Nanobody variants against a putative pterin-4-alpha-carbinolamine dehydratase

An arginine stood out among the hydrophobic residues at one end of the binding site on the target, a putative pterin-4-alpha-carbinolamine dehydratase. The same helix carried methionines and aspartates further along. All structures and binding effects described here were predicted, and none was measured.

Target sequence: MDLIHKTCKACEGGTPPLLEREVLEYMKELPEEWQVLDGKKLVKEFLFKDFLRAMAFVDMVADVAESEGHHPDIHIHYNKVQIELMTHAIGGLSENDFIVAAKIGQIQGGLMK

Starting nanobody: QVQLVESGGGLVQPGGSLRLSCAASGFTISDYFLTWVRQAPGKGPEWIADIDPDGDTYRDDSTKGRFTISRDNAKNTLYLQMTSLKPEDTALYYCTALLVDLAEGKLLERYRGPGTQVTVSS

Backbone model:
């Protein structure tokens, strides 16, 4: 519970990715628009009114990533920003992916509904 | 030397009001995309409001119209008017300024103040 109050921790070598059941439980703590792709990536598209607000969002996402030491792949298509999270060291999803996703979700500014 | 300095925070009772200021030096705020952001301990940042160089504004729906962003270009200062404050508004509030080259799609400059604490306590 309460992903936004957690902080990312380094994954130890040999740590397995989260099991499907664990992923489903973490997904309940995120907004519905987050999706799991191929069982390995956590993905959400954010839509903004213009490029300026998309860039400001990306800047804030960068701050979250640096603070947590866990970085998404960020795809910017003008006013659309796709965030992709995975834990490369384990080839799948970890709690860190959900922590960063939850904190990115708190940004909320400039989103079109 | 470039600087953003927030002020106007403090301890306030629920239902109260505060006006935050973000004074800029070393650059002209009217050329920048300006944002108020808040962050409580251990949480992610929340984008509260913004104003672009053309004066177009956005306010976060979660504040339900309680917070209003404005700027005074003559004083080179950004403001956040906060009303009907609630304990959940307790956070560090800071401003950011971004200069974006729209033709090149590049972030040219980014500034961020140290913030001013707002504490809403019963």
């Amino acid at each position: 519970m309460d992903l936004i109050h957690k902080t990312c921790k380094a994954c130890e070598g040999g740590t397995p990715p989260l099991l499907e059941r664990e992923v489903l439980e973490y997904m309940k703590e995120l907004p519905e628009e987050w999706q799991v792709l191929d069982g390995k990536k956590l993905v959400k598209e954010f839509l903004f009114k213009d490029f300026l607000r998309a860039m400001a969002f990306v800047d804030m996402v960068a701050d979250v990533a640096e603070s947590e030491g866990h970085h998404p792949d960020i795809h910017i298509h003008y006013n659309k920003v796709q965030i992709e999270l995975m834990t490369h060291a384990i080839g799948g999803l970890s709690e860190n992916d959900f922590i960063v996703a939850a904190k990115i979700g708190q940004i909320q500014g400039g989103l079109m509904k | 030397q470039v600087q953003l300095v927030e002020s106007g925070g403090g301890l306030v009772q629920p239902g109260g009001s505060l006006r935050l200021s973000c004074a800029a030096s070393g650059f002209t705020i009217s050329d920048y995309f300006l944002t108020w952001v808040r962050q409580a301990p251990g949480k992610g940042p929340e984008w509260i409001a913004d104003i672009d160089p053309d004066g177009d504004t956005y306010r976060d729906d979660s504040t339900k119209g309680r917070f209003t962003i404005s700027r005074d270009n003559a004083k080179n200062t950004l403001y956040l008017q906060m009303t009907s404050l609630k304990p959940e508004d307790t956070a560090l509030y800071y401003c950011t300024a971004l200069l974006v080259d729209l033709a090149e799609g590049k972030l040219l400059e980014r500034y961020r103040g140290p913030g001013t604490q707002v504490t809403v306590s019963s």

Numbering is sequential along each chain and follows no antibody scheme. Initially, binder D50 and D52 formed salt bridges with that arginine, target R53, while binder R110 paired with target D59 and D63. Binder F33 lay against target L52, R53 and A56, and the nanobody's framework residues V37, P45 and W47 covered target M60. Each variant was made from the template, meaning the best design up to that point.

The variant with P53->K and Y58->F in CDR2 and G105->L in CDR3 was predicted to bind more strongly, and it became the template. Binder L105 rested on target F51 and Y78, where glycine had only grazed F51. Binder F58 kept target G110 but lost G109, and binder K53 had no lasting partner. The added hydrophobic contact seemed the likeliest benefit, though it was not isolated.

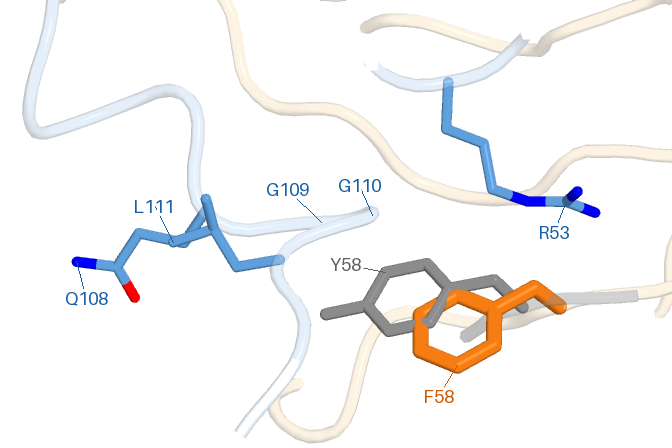
Binder Y58->F near target R53, G109 and G110, with the old side chain gray, the new one orange and target residues blue. The close-ups each come from a single predicted structure, whose polar contacts are dashed; the discussion ignores those that don't recur across predictions.

Computed for F58->D with L105->G: weaker binding. Binder D58 traded contact with target G110 for salt bridges to K49 and R53, while glycine gave up the packing on target F51 and Y78. The new charge pairs apparently could not make up for the lost nonpolar contacts.

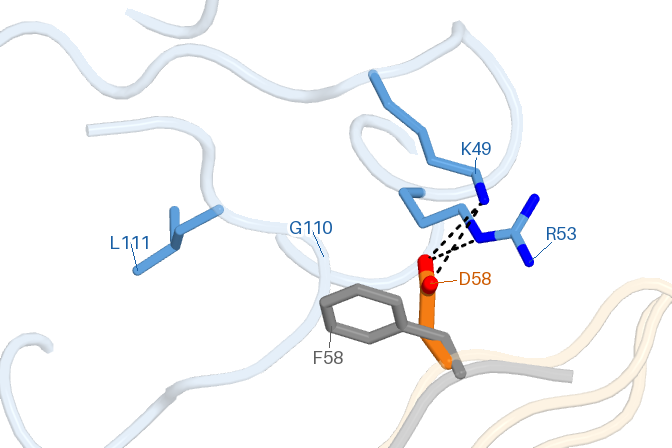
Binder F58->D with target K49, R53, G110 and L111.

Checked in silico, K53->P with L105->G looked like a downgrade. Binder P53 only brushed target L52, and position 105 again lost its hold on target F51 and Y78. Only F58 remained of the template's replacements, so it could not alone account for the template's advantage.

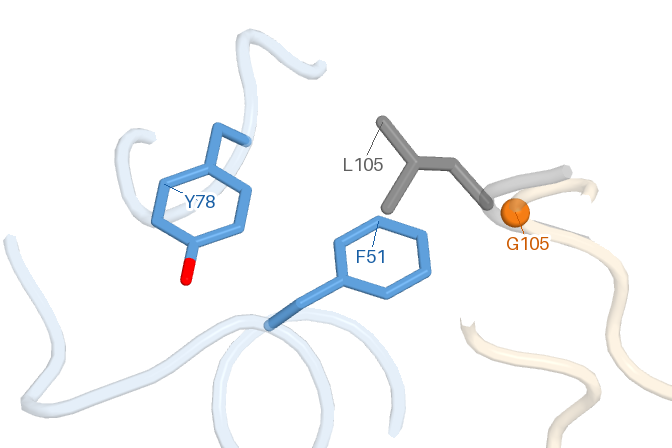
Binder L105->G with target F51 and Y78.

Under D50->E in CDR2 and L107->V in CDR3, the interaction was predicted to be disfavoured. Binder E50 still paired with target R53, and binder V107 gained packing on target M55. Neither contact explained the decline, although binder R110 also lost its salt bridge to target D63.

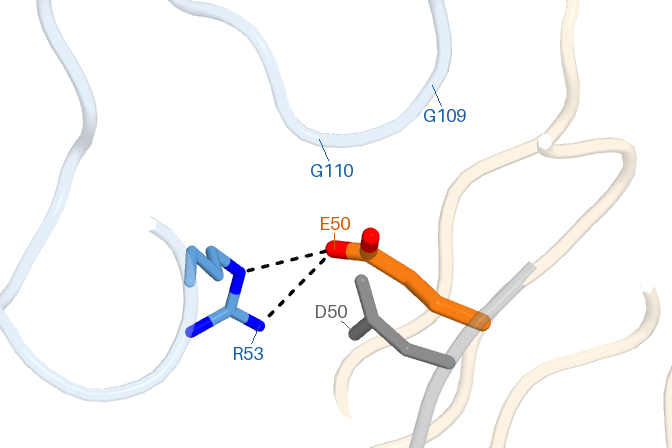
Binder D50->E with target R53, G109 and G110.

The variant with F58->Y and L105->G was expected to bind less strongly. The binder's ring at 58 moved from target G110 to G109, and the leucine contact with target F51 and Y78 disappeared. Binder K53, the only replacement left, was therefore also insufficient by itself.

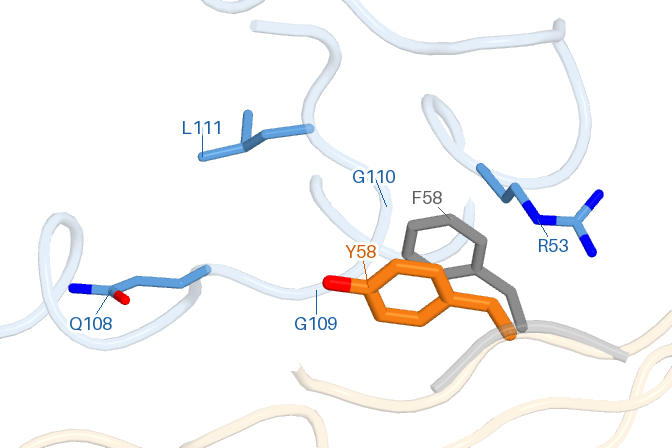
Binder F58->Y with target R53 and the Q108 to L111 loop.

Computed for F58->H with R110->H in CDR3: weaker binding. Binder H58 hydrogen-bonded to target K49 and R53 instead of lying on G110. Binder H110, shorter than arginine and mostly neutral, offered a hydrogen bond to target D59 in place of salt bridges to D59 and D63. Binder W47 also lost packing on the helix, so several losses may have contributed.

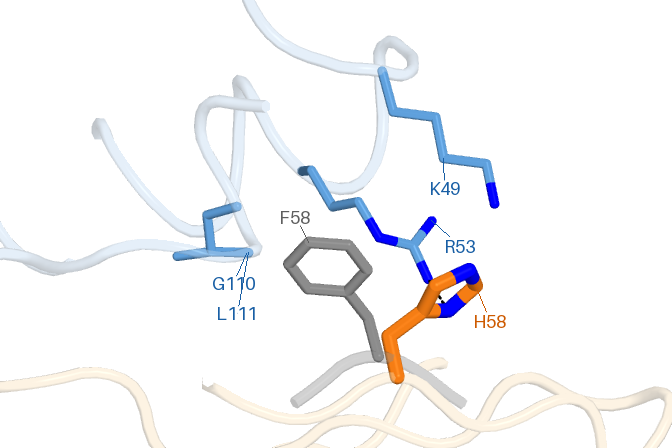
Binder F58->H with target K49, R53, G110 and L111.

In silico, F58->D, L98->K and L105->G together looked like a step down. In CDR3, binder K98 paired with target D59, whereas leucine had rested on A56, and binder D58 left target G110 to pair with R53. Packing on target F51 and Y78 faded. Again, salt bridges seemed a poor exchange for hydrophobic contact.

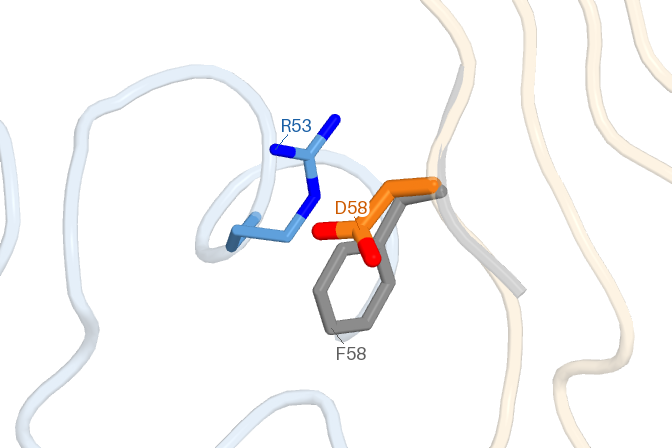
Binder F58->D with target R53, the old binder laid onto the new pose.

With F33->M in CDR1, L105->W and R110->N, binding was predicted to be strongly disfavoured. No reliable complex emerged, so the new contacts were unknown. The replacements had removed the ring on target L52, R53 and A56, enlarged the side chain on target F51 and Y78, and taken away the charge facing target D59 and D63.

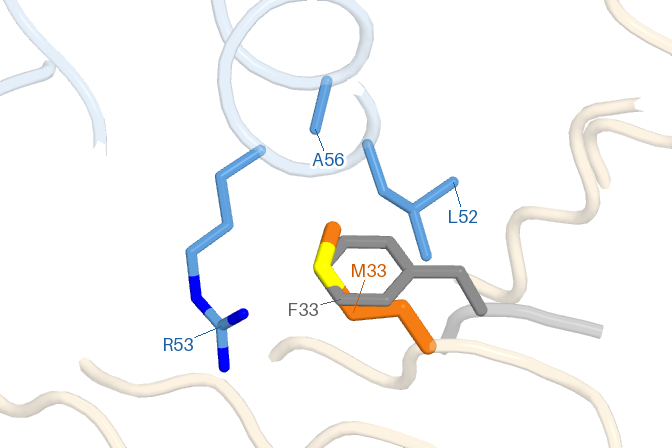
Binder F33->M with target L52, R53 and A56.

The V100->K, L105->Y and R110->V variant was predicted to bind far less strongly, and its position on the target was uncertain. Binder V100 in CDR3 had touched target F51 and L52, an unpromising setting for lysine's charge, and valine at 110 could not pair with the target's aspartates. The bulkier tyrosine beside target F51 and Y78 may also have mattered.

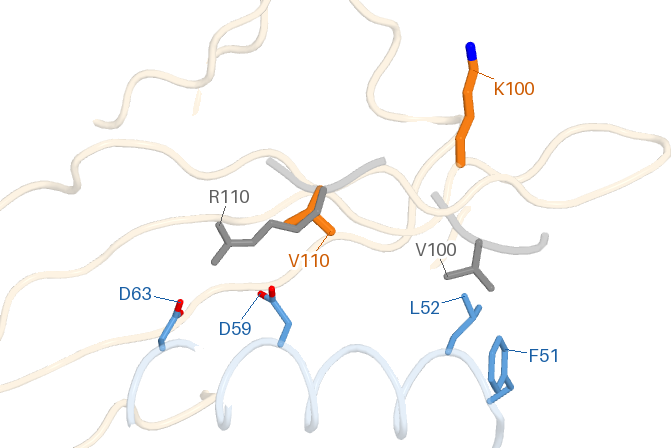
Binder R110->V and V100->K with target F51, L52, D59 and D63.

Computed for L105->G with R110->S: weaker binding. Binder S110 hydrogen-bonded to target D59, but the salt bridges to D59 and D63 were gone, as was the packing on target F51 and Y78. Renewed contact between binder L102 and target L52 apparently did not compensate.

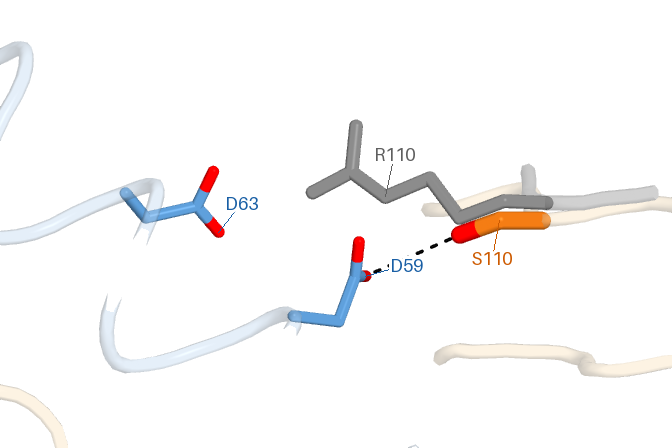
Binder R110->S with target D59 and D63.

Checked in silico, the CDR3 replacements V100->L, L102->T and K106->H looked like a downgrade. Binder L100 added target M55 to the valine's contacts with F51 and L52, but binder T102 lost the light touch on that pair. Binder 106 still skimmed target F51. Binder W47 came away from target A56, F57 and I107, which may have outweighed the added packing.

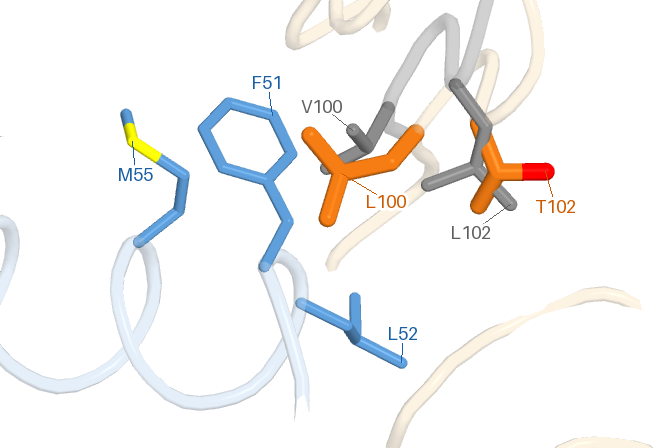
Binder V100->L and L102->T with target F51, L52 and M55.

Under F33->Y and D50->Y, the modelled interaction was heavily disfavoured. The nanobody shifted, and both tyrosines settled on target L52. Binder 50 lost its salt bridge to target R53, and binder 33 lost target R53 and A56. Depriving the arginine of both an acidic partner and aromatic cover was a plausible cause.

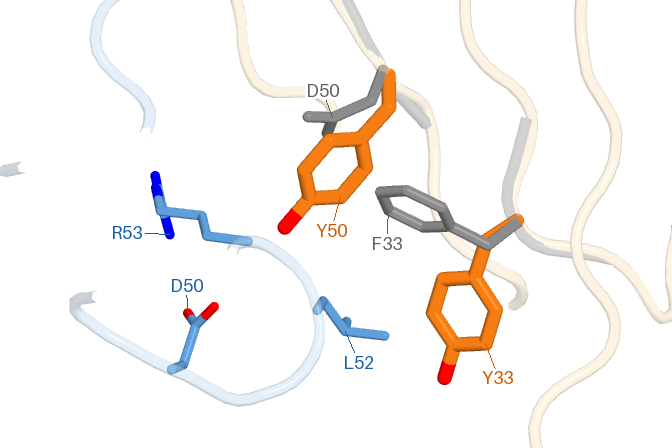
Binder F33->Y and D50->Y with target D50, L52 and R53, the old binder laid onto the new pose.

The L98->Q, L102->R and L105->V variant was expected to bind much less strongly, and it yielded no trustworthy arrangement. The binder's leucines had met target A56, brushed F51 and L52, and covered F51 and Y78, respectively. Making them polar, charged or shorter presumably eroded the hydrophobic face of CDR3.

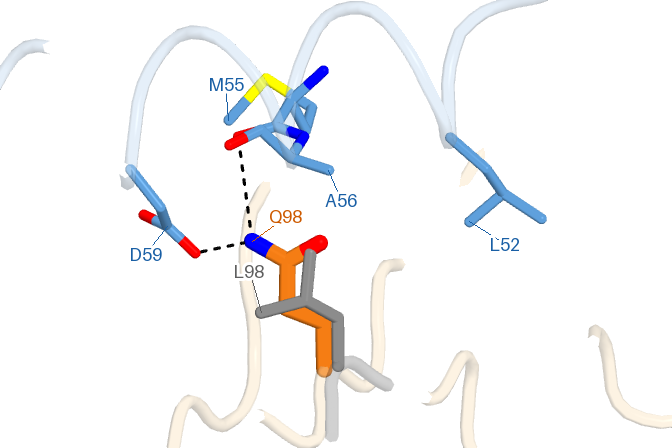
Binder L98->Q with target L52, M55, A56 and D59.

Computed for F33->W, F58->T and L98->Q: much weaker binding. The complex was too uncertain to read. Binder F33 and L98 had shared target A56, where a larger ring and a polar amide may have fitted badly, and threonine removed the ring that had lain on target G110.

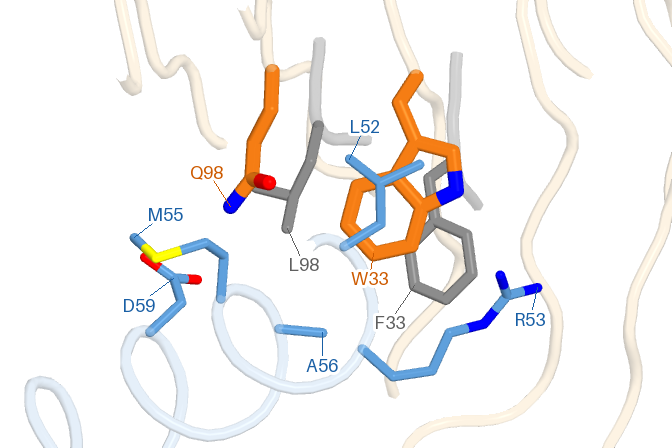
Binder F33->W and L98->Q with target L52, R53, M55, A56 and D59.

Checked in silico, V100->L with L102->Y looked like a large upgrade, and it became the template. Binder Y102 lay against target F51 and L52, which leucine had hardly reached, while binder 100 moved from those residues to target M55. Backbone hydrogen bonds formed from binder P45 and W47 to target Q108, as P45 let go of target I107. Because V100->L had also appeared in a losing variant, the broad tyrosine ring, or its pairing with L100, seemed the likelier source of the gain.

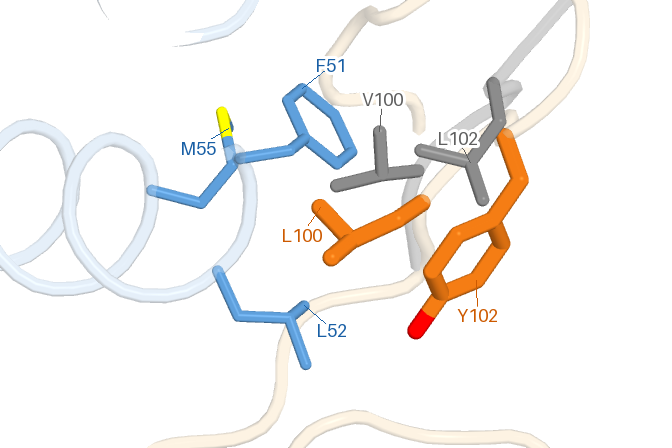
Binder V100->L and L102->Y with target F51, L52 and M55, the old binder laid onto the new pose.

With F33->Y, T96->N and L100->W, binding was predicted to be strongly disfavoured, and no dependable placement was found. In the template, binder F33 touched target L52 and A56, binder T96 in CDR3 hydrogen-bonded to target D59, and binder L100 met target M55. Larger side chains at all three positions may have crowded the helix.

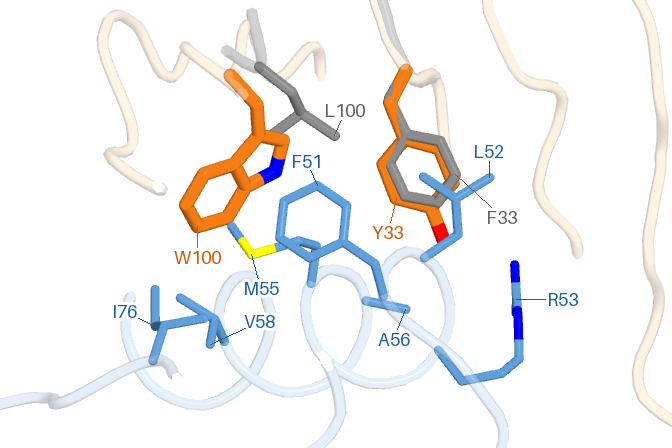
Binder F33->Y and L100->W with target F51, L52, M55 and A56, the variant laid onto the earlier design's pose.

The F33->I, D101->M and K106->V variant was predicted to bind far less strongly. Binder I33 kept target L52 but exchanged A56 for R53, and both CDR3 positions lost their faint contact with target F51. The nanobody shifted and lost its backbone hydrogen bonds to target Q108, which may have accounted for part of the drop.

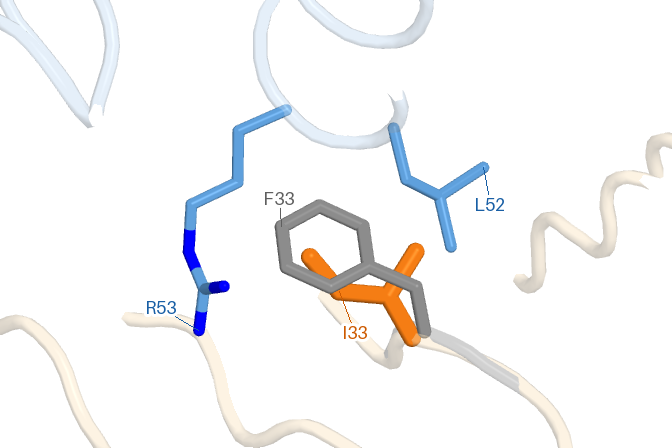
Binder F33->I with target L52 and R53, the old binder laid onto the new pose.

Computed for L105->Y with R110->S: much weaker binding. Binder Y105 retained the contacts with target F51 and Y78. Binder S110 hydrogen-bonded to target D59 but lacked the arginine's salt bridges to D59 and D63 and its packing on A62 and D63. Binder Y94 lost target D63 too. This pointed towards the arginine's removal, without clearing the tyrosine.

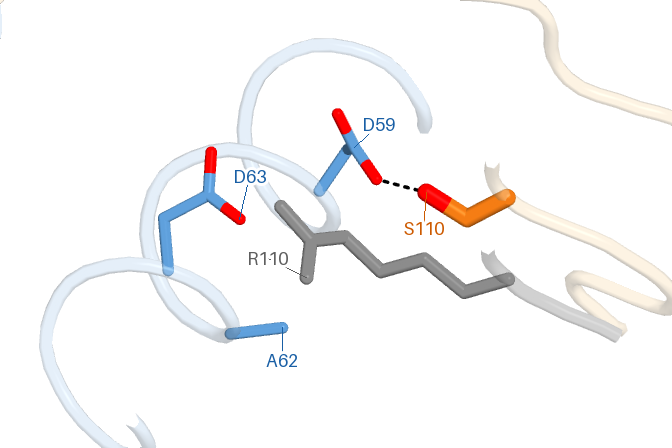
Binder R110->S with target D59, A62 and D63.

In silico, T35->R in CDR1 with L98->W and D101->S looked like a large downgrade. Binder 35 went from grazing target D59 to touching M60 and hydrogen-bonding to the backbone of I107 and Q108. Binder W98 spread from target D59 onto A56 and M60, and binder 101 brushed target L52 instead of F51. The nanobody sat differently, suggesting that the bulky replacements did not fit the template's arrangement.

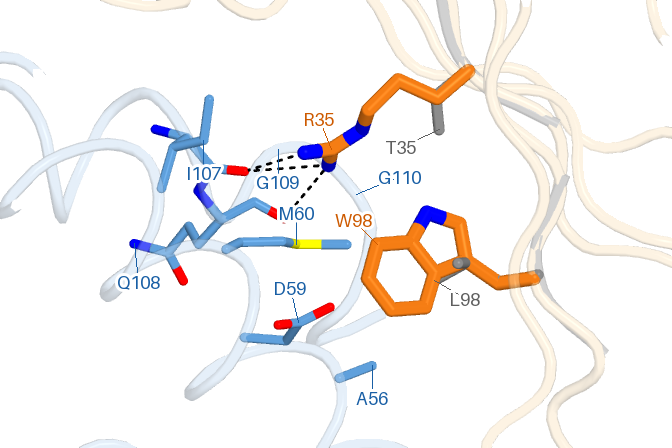
Binder T35->R and L98->W with target A56, D59, M60, I107 and Q108, the old binder laid onto the new pose.

The best design overall carried P53->K, Y58->F, V100->L, L102->Y and G105->L. It was predicted to bind far better than the starting nanobody, with a confidently modelled interface.

Final nanobody: QVQLVESGGGLVQPGGSLRLSCAASGFTISDYFLTWVRQAPGKGPEWIADIDKDGDTFRDDSTKGRFTISRDNAKNTLYLQMTSLKPEDTALYYCTALLLDYAELKLLERYRGPGTQVTVSS

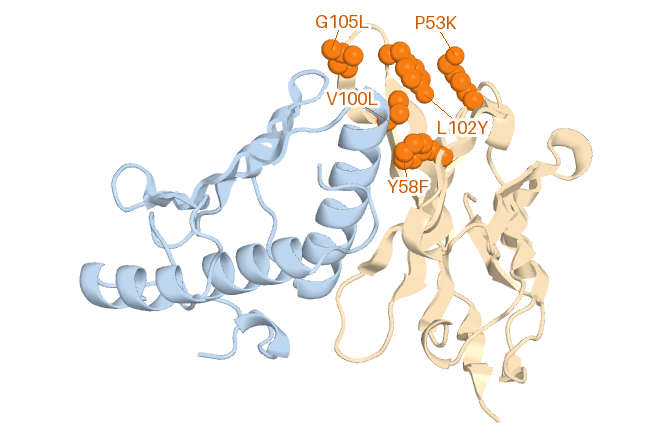
The final complex, with the target pale blue, the binder pale orange and side chains that differ from the start as orange spheres.

The predictions favoured a hydrophobic CDR3 spread over target F51, L52, M55 and Y78, with leucines at binder 100, 105 and 107 and an aromatic ring at 102. They also favoured matching charges along the helix: aspartate at binder 50 for target R53, and a long, positive arginine at binder 110 for target D59 and D63. Binder F33, F58 and L98 supplied nonpolar packing along that helix. In the framework, which was never varied at these positions, binder V37, P45 and W47 covered target M60, and the latter two bonded to the backbone of target Q108.

The predictions argued against glycine at binder 105, losing the arginine at 110, replacing F33, putting polar or bulky residues at 98, and trading the phenylalanine at 58 for polar contacts. Since every variant combined replacements, these preferences were inferred from recurring patterns. Overall, the modelled gains came when the binder covered more of the target's hydrophobic patch while keeping the salt bridges of binder D50 and R110.